Biochemist: The target is the PTS sugar transporter subunit IIA from Enorma, possibly just one domain of it.

Target sequence: MTQVLVLTHGDFAAGIKSSVDLLLGETDDIGIVALHEGDDIVEFKSKVEQKLEGIDDEEGAFVLVDICGGSPYNTIAQCLQGRNIECLAGVNLPMLIEAVMGARSGKSPQELALLCRTSGEEGIVDVRKRLNIA

Starting nanobody: EVQLQESGGGLVQAGGSLRLSCAASGSISSFYRNGWYRQAPGKQREVVAVITSSGIINYVDSVKGRFTISRDNAKNTVYLQMNSLKPEDTAVYYCNVEKDRIGAIEEWGKGTLVTVSS

A model of the two together, with the target as the first chain:
Amino acid sequence: MTQVLVLTHGDFAAGIKSSVDLLLGETDDIGIVALHEGDDIVEFKSKVEQKLEGIDDEEGAFVLVDICGGSPYNTIAQCLQGRNIECLAGVNLPMLIEAVMGARSGKSPQELALLCRTSGEEGIVDVRKRLNIA
Amino acid sequence: EVQLQESGGGLVQAGGSLRLSCAASGSISSFYRNGWYRQAPGKQREVVAVITSSGIINYVDSVKGRFTISRDNAKNTVYLQMNSLKPEDTAVYYCNVEKDRIGAIEEWGKGTLVTVSS
């Protein structure tokens, strides 16, 4: 089963997981690693590597990060070479829901990358326009 | 409760074209996402193309630029136009609909075989 990880600055990973738990019931299949103010980037990378350790290439991982070009992003980018790992930046709640449900249904990291990107894009809606409010 | 029927498969030479159709027994305009998937002999089923209710479209890289997904809500039909076909596109093609991203309610067709000869 594809392993799902969320890497963010601050408590965003825990917060977005709590929203998934509210909607889907409590989950134990989302790994999170947070970078807080004052944290050592080398230690952060070690925590990320520990989450990736023990994941064989057949299972793979799908990683969601908060912002392109940030430290969580840069850390996971260093871990991608030669591994069955896919990563999207710009996580939102529709993306994480899709990742959890898709991983449980046996989708690969590559399939999750396509499907989660699609769900994230679809979930961004101009509400005034959608409701036709002048 | 929605039934899906694929059609349009067949034998075609490399470089040729086929148009797959997926007729739904109910309205597809209310569904969250429609998709085409394929399963080659001895391989797992893979996503090929998806289209959402708002018209967001994504393709797997191996078919981008060659395949086009579309739908006609009035006919309750989803299409896959396949151009520049290659032998590696040989597979059973399945359409699906997803009613709800949270409910995980999916309906699948029975599939249509596409064979691309060299």
């Amino acid at each position: 089963m594809t392993q799902v990880l969320v890497l963010t600055h601050g408590d965003f990973a825990a917060g977005i997981k709590s929203s998934v738990d509210l909607l889907l019931g409590e989950t134990d299949d989302i790994g999170i690693v947070a970078l807080h103010e004052g944290d050592d980037i080398v230690e952060f990378k070690s925590k990320v590597e520990q989450k990736l350790e023990g994941i064989d290439d057949e299972e793979g991982a799908f990683v969601l990060v908060d912002i392109c070009g940030g430290s969580p992003y840069n850390t996971i980018a260093q871990c991608l070479q030669g591994r069955n790992i896919e990563c999207l930046a710009g996580v939102n709640l529709p993306m994480l829901i899709e990742a959890v449900m898709g991983a449980r249904s046996g989708k690969s990291p590559q399939e999750l990358a396509l499907l989660c990107r699609t769900s994230g894009e679809e979930g961004i809606v101009d509400v005034r326009k959608r409701l036709n409010i002048a | 409760e929605v039934q899906l029927q694929e059609s349009g498969g067949g034998l075609v030479q490399a470089g040729g074209s086929l148009r797959l159709s997926c007729a739904a027994s109910g309205s597809i305009s209310s569904f969250y996402r429609n998709g085409w998937y394929r399963q080659a002999p001895g391989k797992q089923r893979e996503v090929v193309a998806v289209i959402t209710s708002s018209g967001i479209i994504n393709y797997v890289d191996s078919v981008k630029g060659r395949f086009t997904i579309s739908r006609d809500n009035a006919k309750n039909t989803v299409y896959l136009q396949m151009n520049s076909l290659k032998p590696e596109d040989t597979a059973v093609y399945y359409c699906n609909v997803e009613k709800d991203r949270i409910g995980a309610i999916e309906e699948w067709g029975k599939g249509t075989l596409v064979t691309v000869s060299s």

Structural biologist: All structures and binding outcomes here are computed from modelled interfaces, not measured.

Biochemist: Numbering sequentially along each chain, the first variant takes the nanobody's Tyr32 to Ala in CDR1, with Thr52 to Ser and Ile56 to Leu in CDR2. How does it compare with the start?

Structural biologist: All three original residues touch target Glu122, Thr52 with a hydrogen bond. Tyr32 also bonds to target Ser119, and Ile56 touches Glu121. Predicted binding is far weaker, with no reliable pose. Disturbing three neighbours of Glu122 may be too much, but I can't blame any one. The start remains the incumbent.

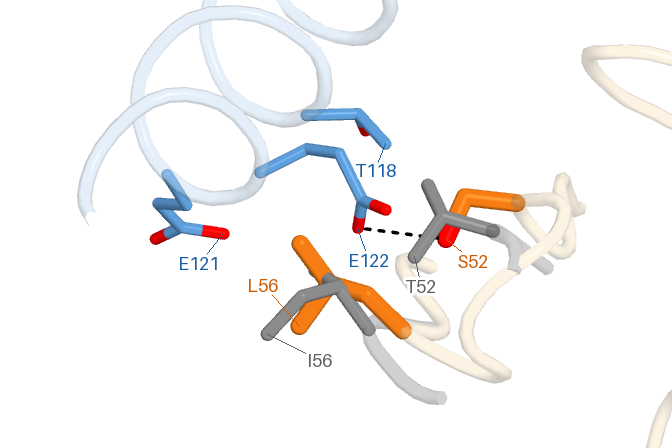
Ile56 to Leu and Thr52 to Ser near target Thr118, Glu121 and Glu122, with old side chains gray, new ones orange and target residues blue. Throughout, dashed lines are the polar contacts of just the one model drawn; a bond that most other predictions lack is treated as absent in the text.

Biochemist: What do Ser54 to Gly, Ile56 to Val and, in CDR3, Gly103 to Ser do to affinity?

Structural biologist: Ser54 hydrogen-bonds to target Glu122 through side chain and backbone, Ile56 rests against Glu121 and Glu122, and Gly103 has no lasting contact. The edits raise predicted affinity, making this the incumbent. Gly54 keeps the backbone bond, Val56 adds target Thr118, and Ser103 stays uninvolved. Smaller residues may seat CDR2 closer to the helix, though the credit is shared.

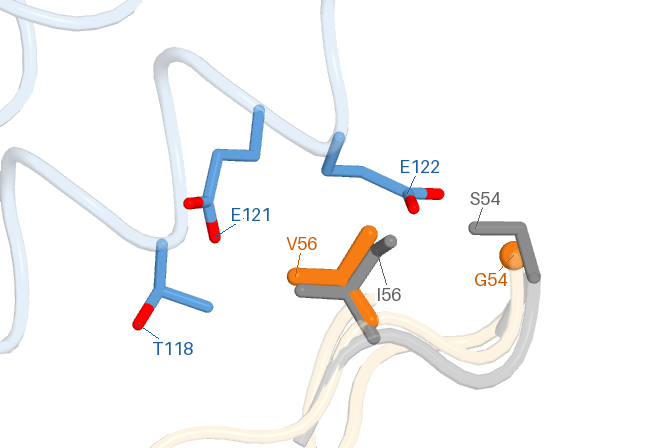
Ile56 to Val and Ser54 to Gly beside target Thr118, Glu121 and Glu122.

Biochemist: I need something at least as good as the incumbent. Does Ser53 to Asn qualify?

Structural biologist: Ser53 hydrogen-bonds to target Glu122. The variant is predicted to roughly match the incumbent, which stays. Asn53 only grazes Glu122, so that bond seems dispensable.

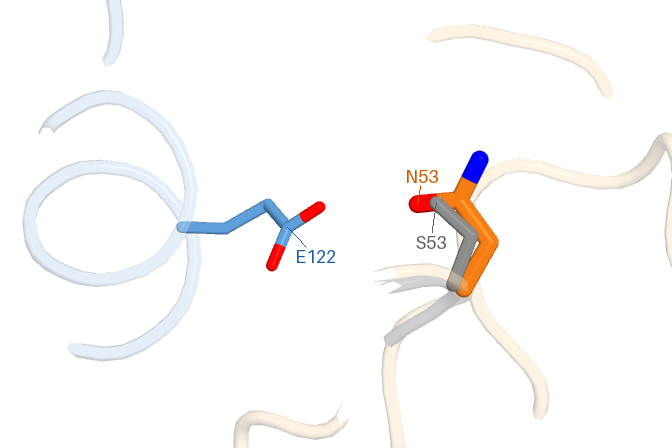
Ser53 to Asn beside target Glu122.

Biochemist: Describe binding with Thr52 to Lys.

Structural biologist: Thr52 lies against target Glu122 and hydrogen-bonds to it. Modelled binding is far weaker, and no dependable pose emerges. Lysine complements glutamate in charge, but probably cannot fit where the compact threonine sits.

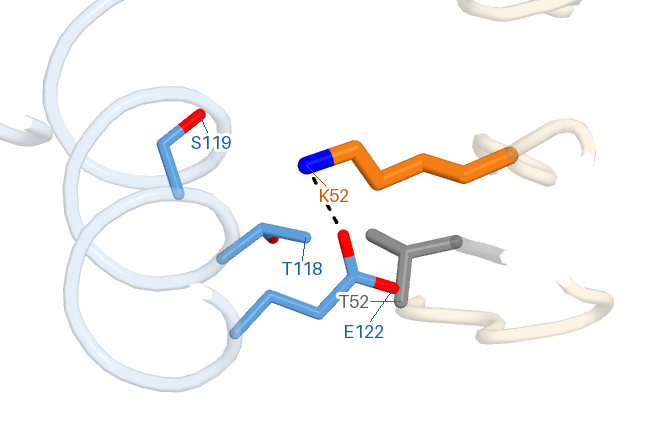
Thr52 to Lys near target Thr118, Ser119 and Glu122.

Biochemist: Tell me what Gly55 to Arg with Glu106 to Phe does to affinity.

Structural biologist: Gly55, in CDR2, brushes target Glu122, while Glu106, in CDR3, forms a salt bridge with target Lys107. The pair lowers predicted affinity. Arg55 gains nothing, Phe106 hardly reaches Lys107, and binder Arg33 loses a hydrogen bond to the backbone of target Leu115. I suspect the missing salt bridge, though this variant cannot separate the edits.

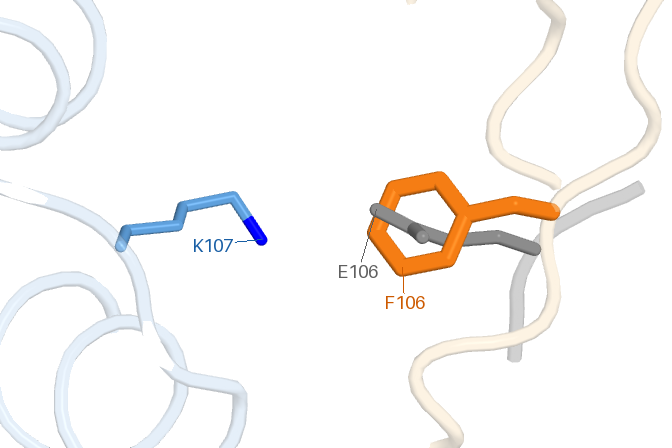
Glu106 to Phe beside target Lys107.

Biochemist: Does Val50 to Ile, with Gly54 to Arg and Arg101 to Tyr, at least equal the incumbent?

Structural biologist: In CDR2, Val50 sits on target Leu114 and Thr118, and Gly54's backbone bonds to Glu122. In CDR3, Arg101 leans on target Pro94. The variant is predicted to fall short. Ile50 adds Leu115, Tyr101 touches Ile97 instead, and Arg54 forms a salt bridge with Glu122 but approaches target Arg130. That repulsion may offset the gains, and binder Arg33 again loses its bond to Leu115.

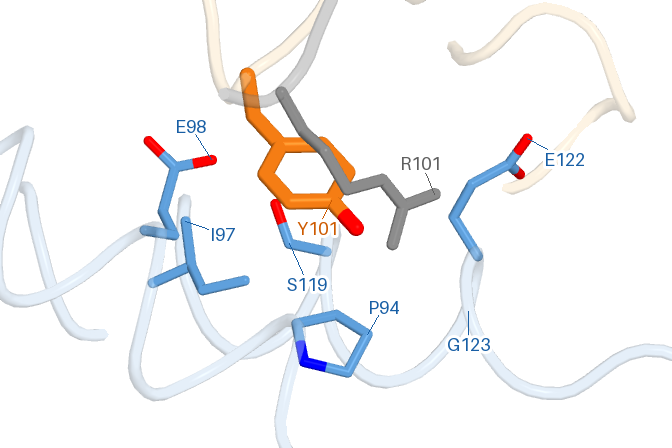
Arg101 to Tyr amid target Pro94, Ile97, Glu98, Ser119, Glu122 and Gly123.

Biochemist: How does Tyr59 to Val bind?

Structural biologist: Tyr59, in CDR2, only skims target Leu114. The variant is expected to bind much as the incumbent does and isn't kept. Valine's contact is equally faint, so the ring seems to contribute little.

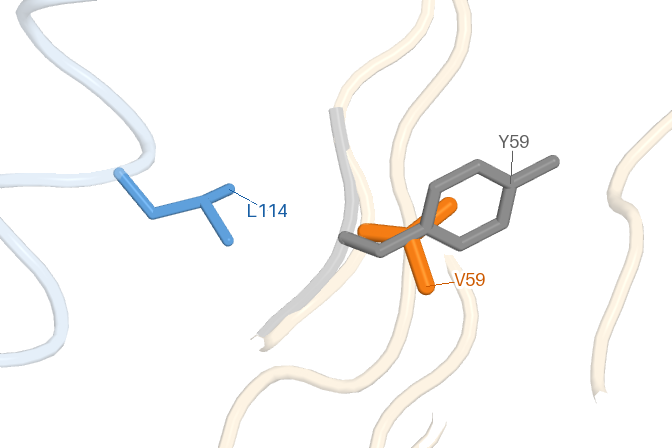
Tyr59 to Val near target Leu114.

Biochemist: What does Asn58 to Leu do to affinity?

Structural biologist: Asn58, also in CDR2, touches target Leu114 and hydrogen-bonds to Thr118 and Glu121. The edit lowers computed affinity sharply. Leu58 lies against Leu114, Arg117 and Thr118, but has no amide to make those bonds. Contacts shift elsewhere too: binder Arg33 bonds to Thr118, while framework Tyr37 and Arg45 approach target Lys107, Arg45 unfavorably. The amide probably helps hold the nanobody in register.

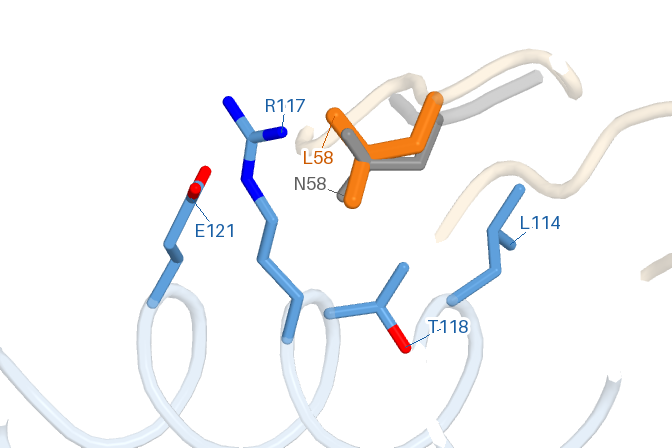
Asn58 to Leu among target Leu114, Arg117, Thr118 and Glu121.

Biochemist: Does Glu98 to Val with Ala104 to Gly, both in CDR3, meet the incumbent's standard?

Structural biologist: The binder's Glu98 sits near the target's own Glu98, two negative charges together, and Ala104 grazes target Met101. The variant is predicted to surpass the incumbent and replaces it. Neither new residue keeps a steady contact. Binder Tyr37 gains a hydrogen bond to target Glu111, while Arg33 loses its bond to Leu115, so that loss alone needn't be costly. Relieved repulsion is plausible, though Gly104 may contribute.

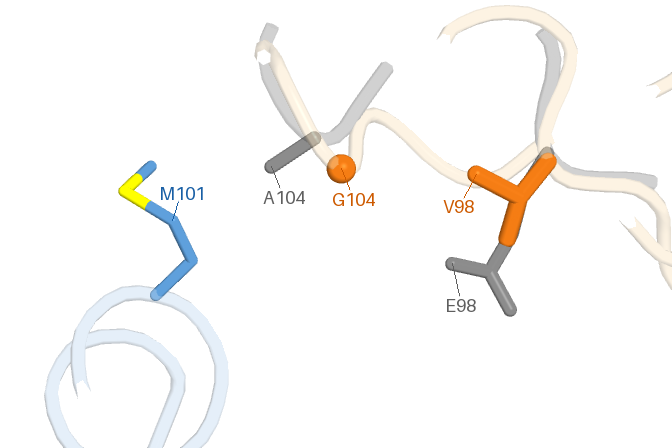
Ala104 to Gly and Glu98 to Val, with target Met101.

Biochemist: Describe the variant with Asn58 to Asp, Tyr59 to Asn and Arg101 to Lys.

Structural biologist: Asn58 bonds to target Thr118 and Glu121, Tyr59 skims Leu114, and Arg101 now lies near target Arg130. Predicted binding is weaker. Asp58 gains a salt bridge with Arg117 but loses both hydrogen bonds, while Asn59 and Lys101 only brush Leu114 and Ile97, respectively. Aspartate cannot donate a bond to Glu121, which may matter, though three things change here.

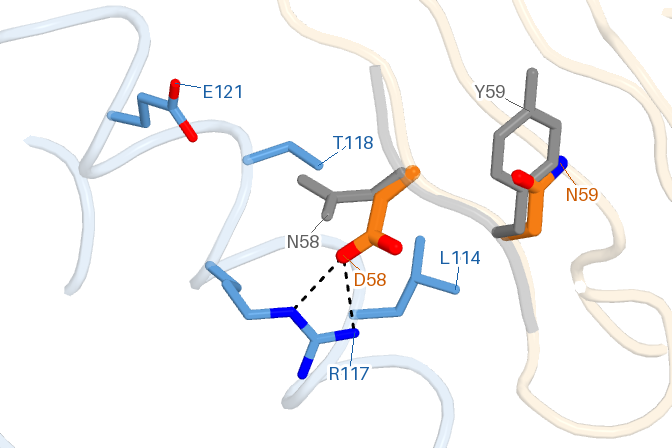
Asn58 to Asp and Tyr59 to Asn near target Leu114, Arg117, Thr118 and Glu121.

Biochemist: And what does Arg101 to Leu do to affinity?

Structural biologist: Arg101 holds its positive charge close to target Arg130. The edit raises predicted affinity, and this becomes the incumbent. Leu101 nestles against target Pro94, Ile97 and Glu98. It likely helps both by removing repulsion and by covering a largely nonpolar patch.

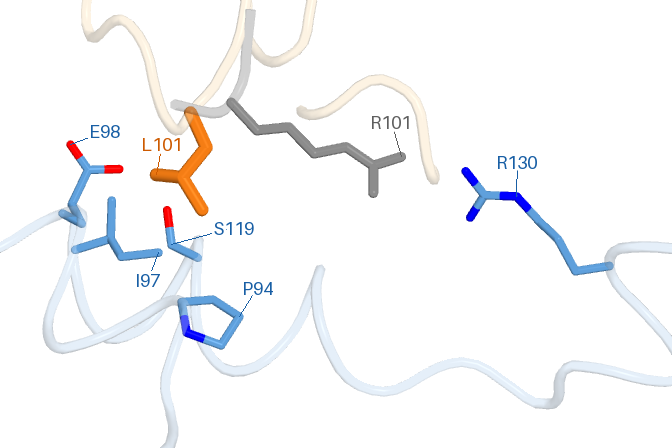
Arg101 to Leu among target Pro94, Ile97, Glu98, Ser119 and Arg130.

Biochemist: Does Gly55 to Arg, alone this time, clear the bar?

Structural biologist: Gly55 has just a glancing contact with target Glu122. The prediction roughly matches the incumbent, which stays. Arg55 is no more engaged. That points to Glu106 to Phe as the earlier pair's problem, although the background has changed since.

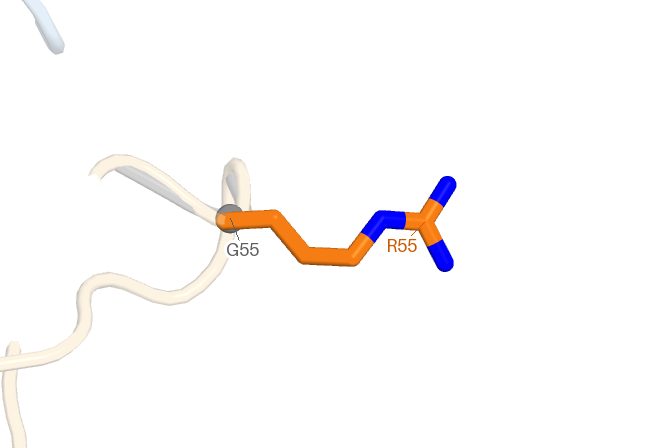
Gly55 to Arg, with no target residue close enough to be drawn.

Biochemist: How does the nanobody bind with Arg33 to Lys, Leu101 to Asp and Glu106 to Arg?

Structural biologist: Arg33, in CDR1, forms a salt bridge with target Glu98, touches Leu115 and bonds to Ser119. Leu101 covers the Pro94 patch, and Glu106 pairs with target Lys107. Predicted binding is far weaker, without a trustworthy pose. In the incumbent's arrangement, Asp101 would face target Glu98 and Arg106 would face Lys107, so repulsion is a reasonable guess.

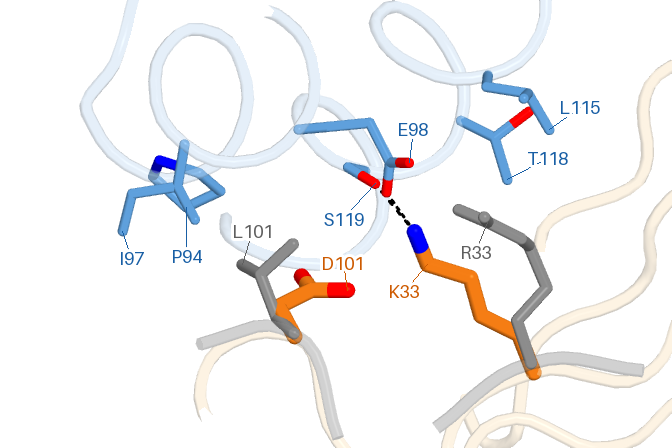
Leu101 to Asp and Arg33 to Lys near target Pro94, Ile97, Glu98, Leu115, Thr118 and Ser119.

Biochemist: Tell me the effect of Asn58 to Asp with Ser103 to Lys.

Structural biologist: Asn58 now bonds to target Arg117 as well as Thr118 and Glu121, and Ser103 brushes Met101. The pair lowers computed affinity. Lys103 stays marginal, while Asp58 again trades the hydrogen bonds for a salt bridge with Arg117. Aspartate is never tried alone, but both variants containing it suggest a poor trade.

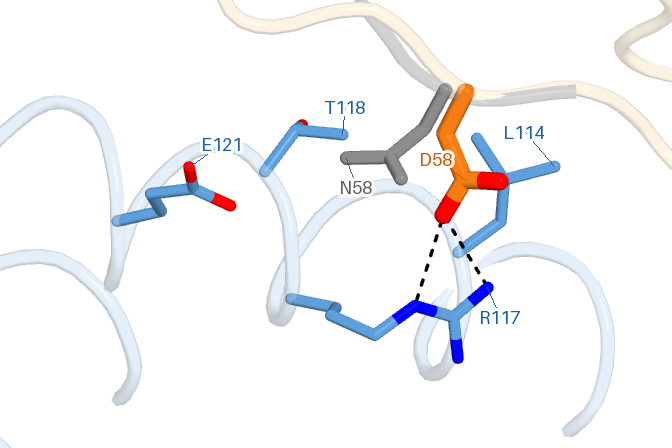
Asn58 to Asp among target Leu114, Arg117, Thr118 and Glu121.

Biochemist: Is Arg33 to Gln with Val50 to Leu at least as good as the incumbent?

Structural biologist: Arg33 engages target Glu98, Leu115 and Ser119, and Val50 rests on Leu114 and Thr118. The variant is predicted to come out about level, so the incumbent stands. Gln33 makes only faint contacts, while Leu50 adds Leu115. In the framework, Tyr37 settles against target Lys107 and Glu111, Val47 leaves Glu111, and Arg45 nears Lys107. Either extra packing compensates, or Arg33 matters less than its contacts suggest.

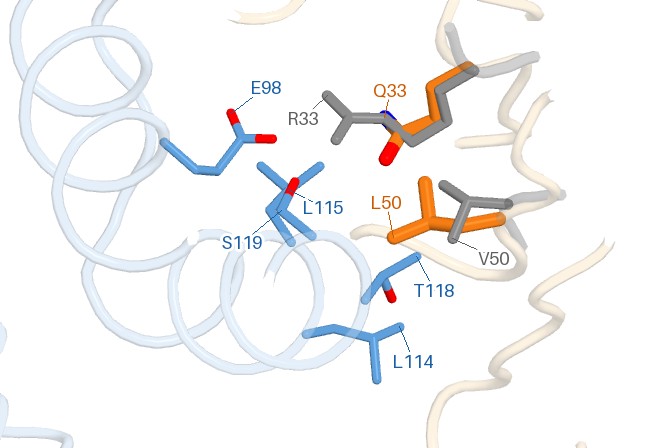
Val50 to Leu and Arg33 to Gln near target Glu98, Leu114, Leu115, Thr118 and Ser119.

Biochemist: Describe binding with Val50 to Thr and Gly54 to Pro.

Structural biologist: Val50 contacts target Leu114 and Thr118, and Gly54's backbone bonds to Glu122. Modelled binding is weaker. Thr50 gains a hydrogen bond to Thr118, but Pro54, lacking a backbone NH, merely touches Glu122. Binder Ser53 loses its bond to Glu122 and Val56 leaves Thr118, despite new framework contacts around target Lys107 and Glu111. Proline may distort the loop, though Thr50 could share the blame.

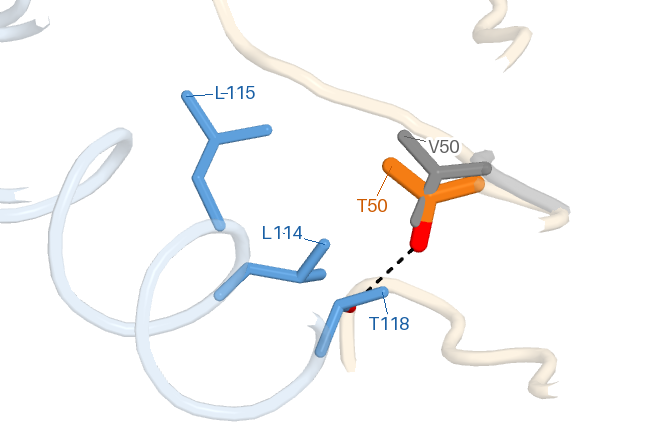
Val50 to Thr beside target Leu114, Leu115 and Thr118.

Biochemist: Which design comes out best overall?

Structural biologist: The one carrying Ser54 to Gly, Ile56 to Val, Glu98 to Val, Arg101 to Leu, Gly103 to Ser and Ala104 to Gly. It is predicted to bind far better than the start, with a confidently modelled interface.

Final nanobody: EVQLQESGGGLVQAGGSLRLSCAASGSISSFYRNGWYRQAPGKQREVVAVITSGGVINYVDSVKGRFTISRDNAKNTVYLQMNSLKPEDTAVYYCNVVKDLISGIEEWGKGTLVTVSS

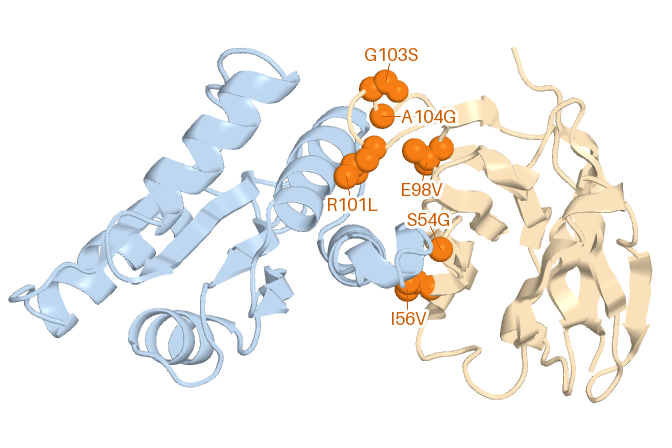
The whole final complex, with the target pale blue, the binder pale orange and side chains that differ from the start as orange spheres.

Biochemist: So what does this target want from a binder?

Structural biologist: The predictions favor a close CDR2 fit along the target helix spanning Glu111 to Glu122. That means a neutral amide at binder position 58 bonding to target Arg117, Thr118 and Glu121, and compact residues around Glu122: Thr52, Gly54 with its backbone bond, and Val56. Binder Val47 and Val50 supply nonpolar contact with target Leu114, and Tyr32 and Arg33 bond to Ser119, though Arg33 may be replaceable. Positions 53, 55 and 59 tolerate the single edits tried.

In CDR3, they favor leucine at 101 on the target's Pro94 and Ile97 patch, probably an uncharged residue at 98, and an acid at 106 facing target Lys107. They argue against lysine at 52 and leucine at 58 and, less directly, against aspartate at 58, proline at 54 and like charges near target Glu98, Lys107 or Arg130. A new salt bridge is no guarantee of better predicted binding, especially when it displaces well-placed hydrogen bonds.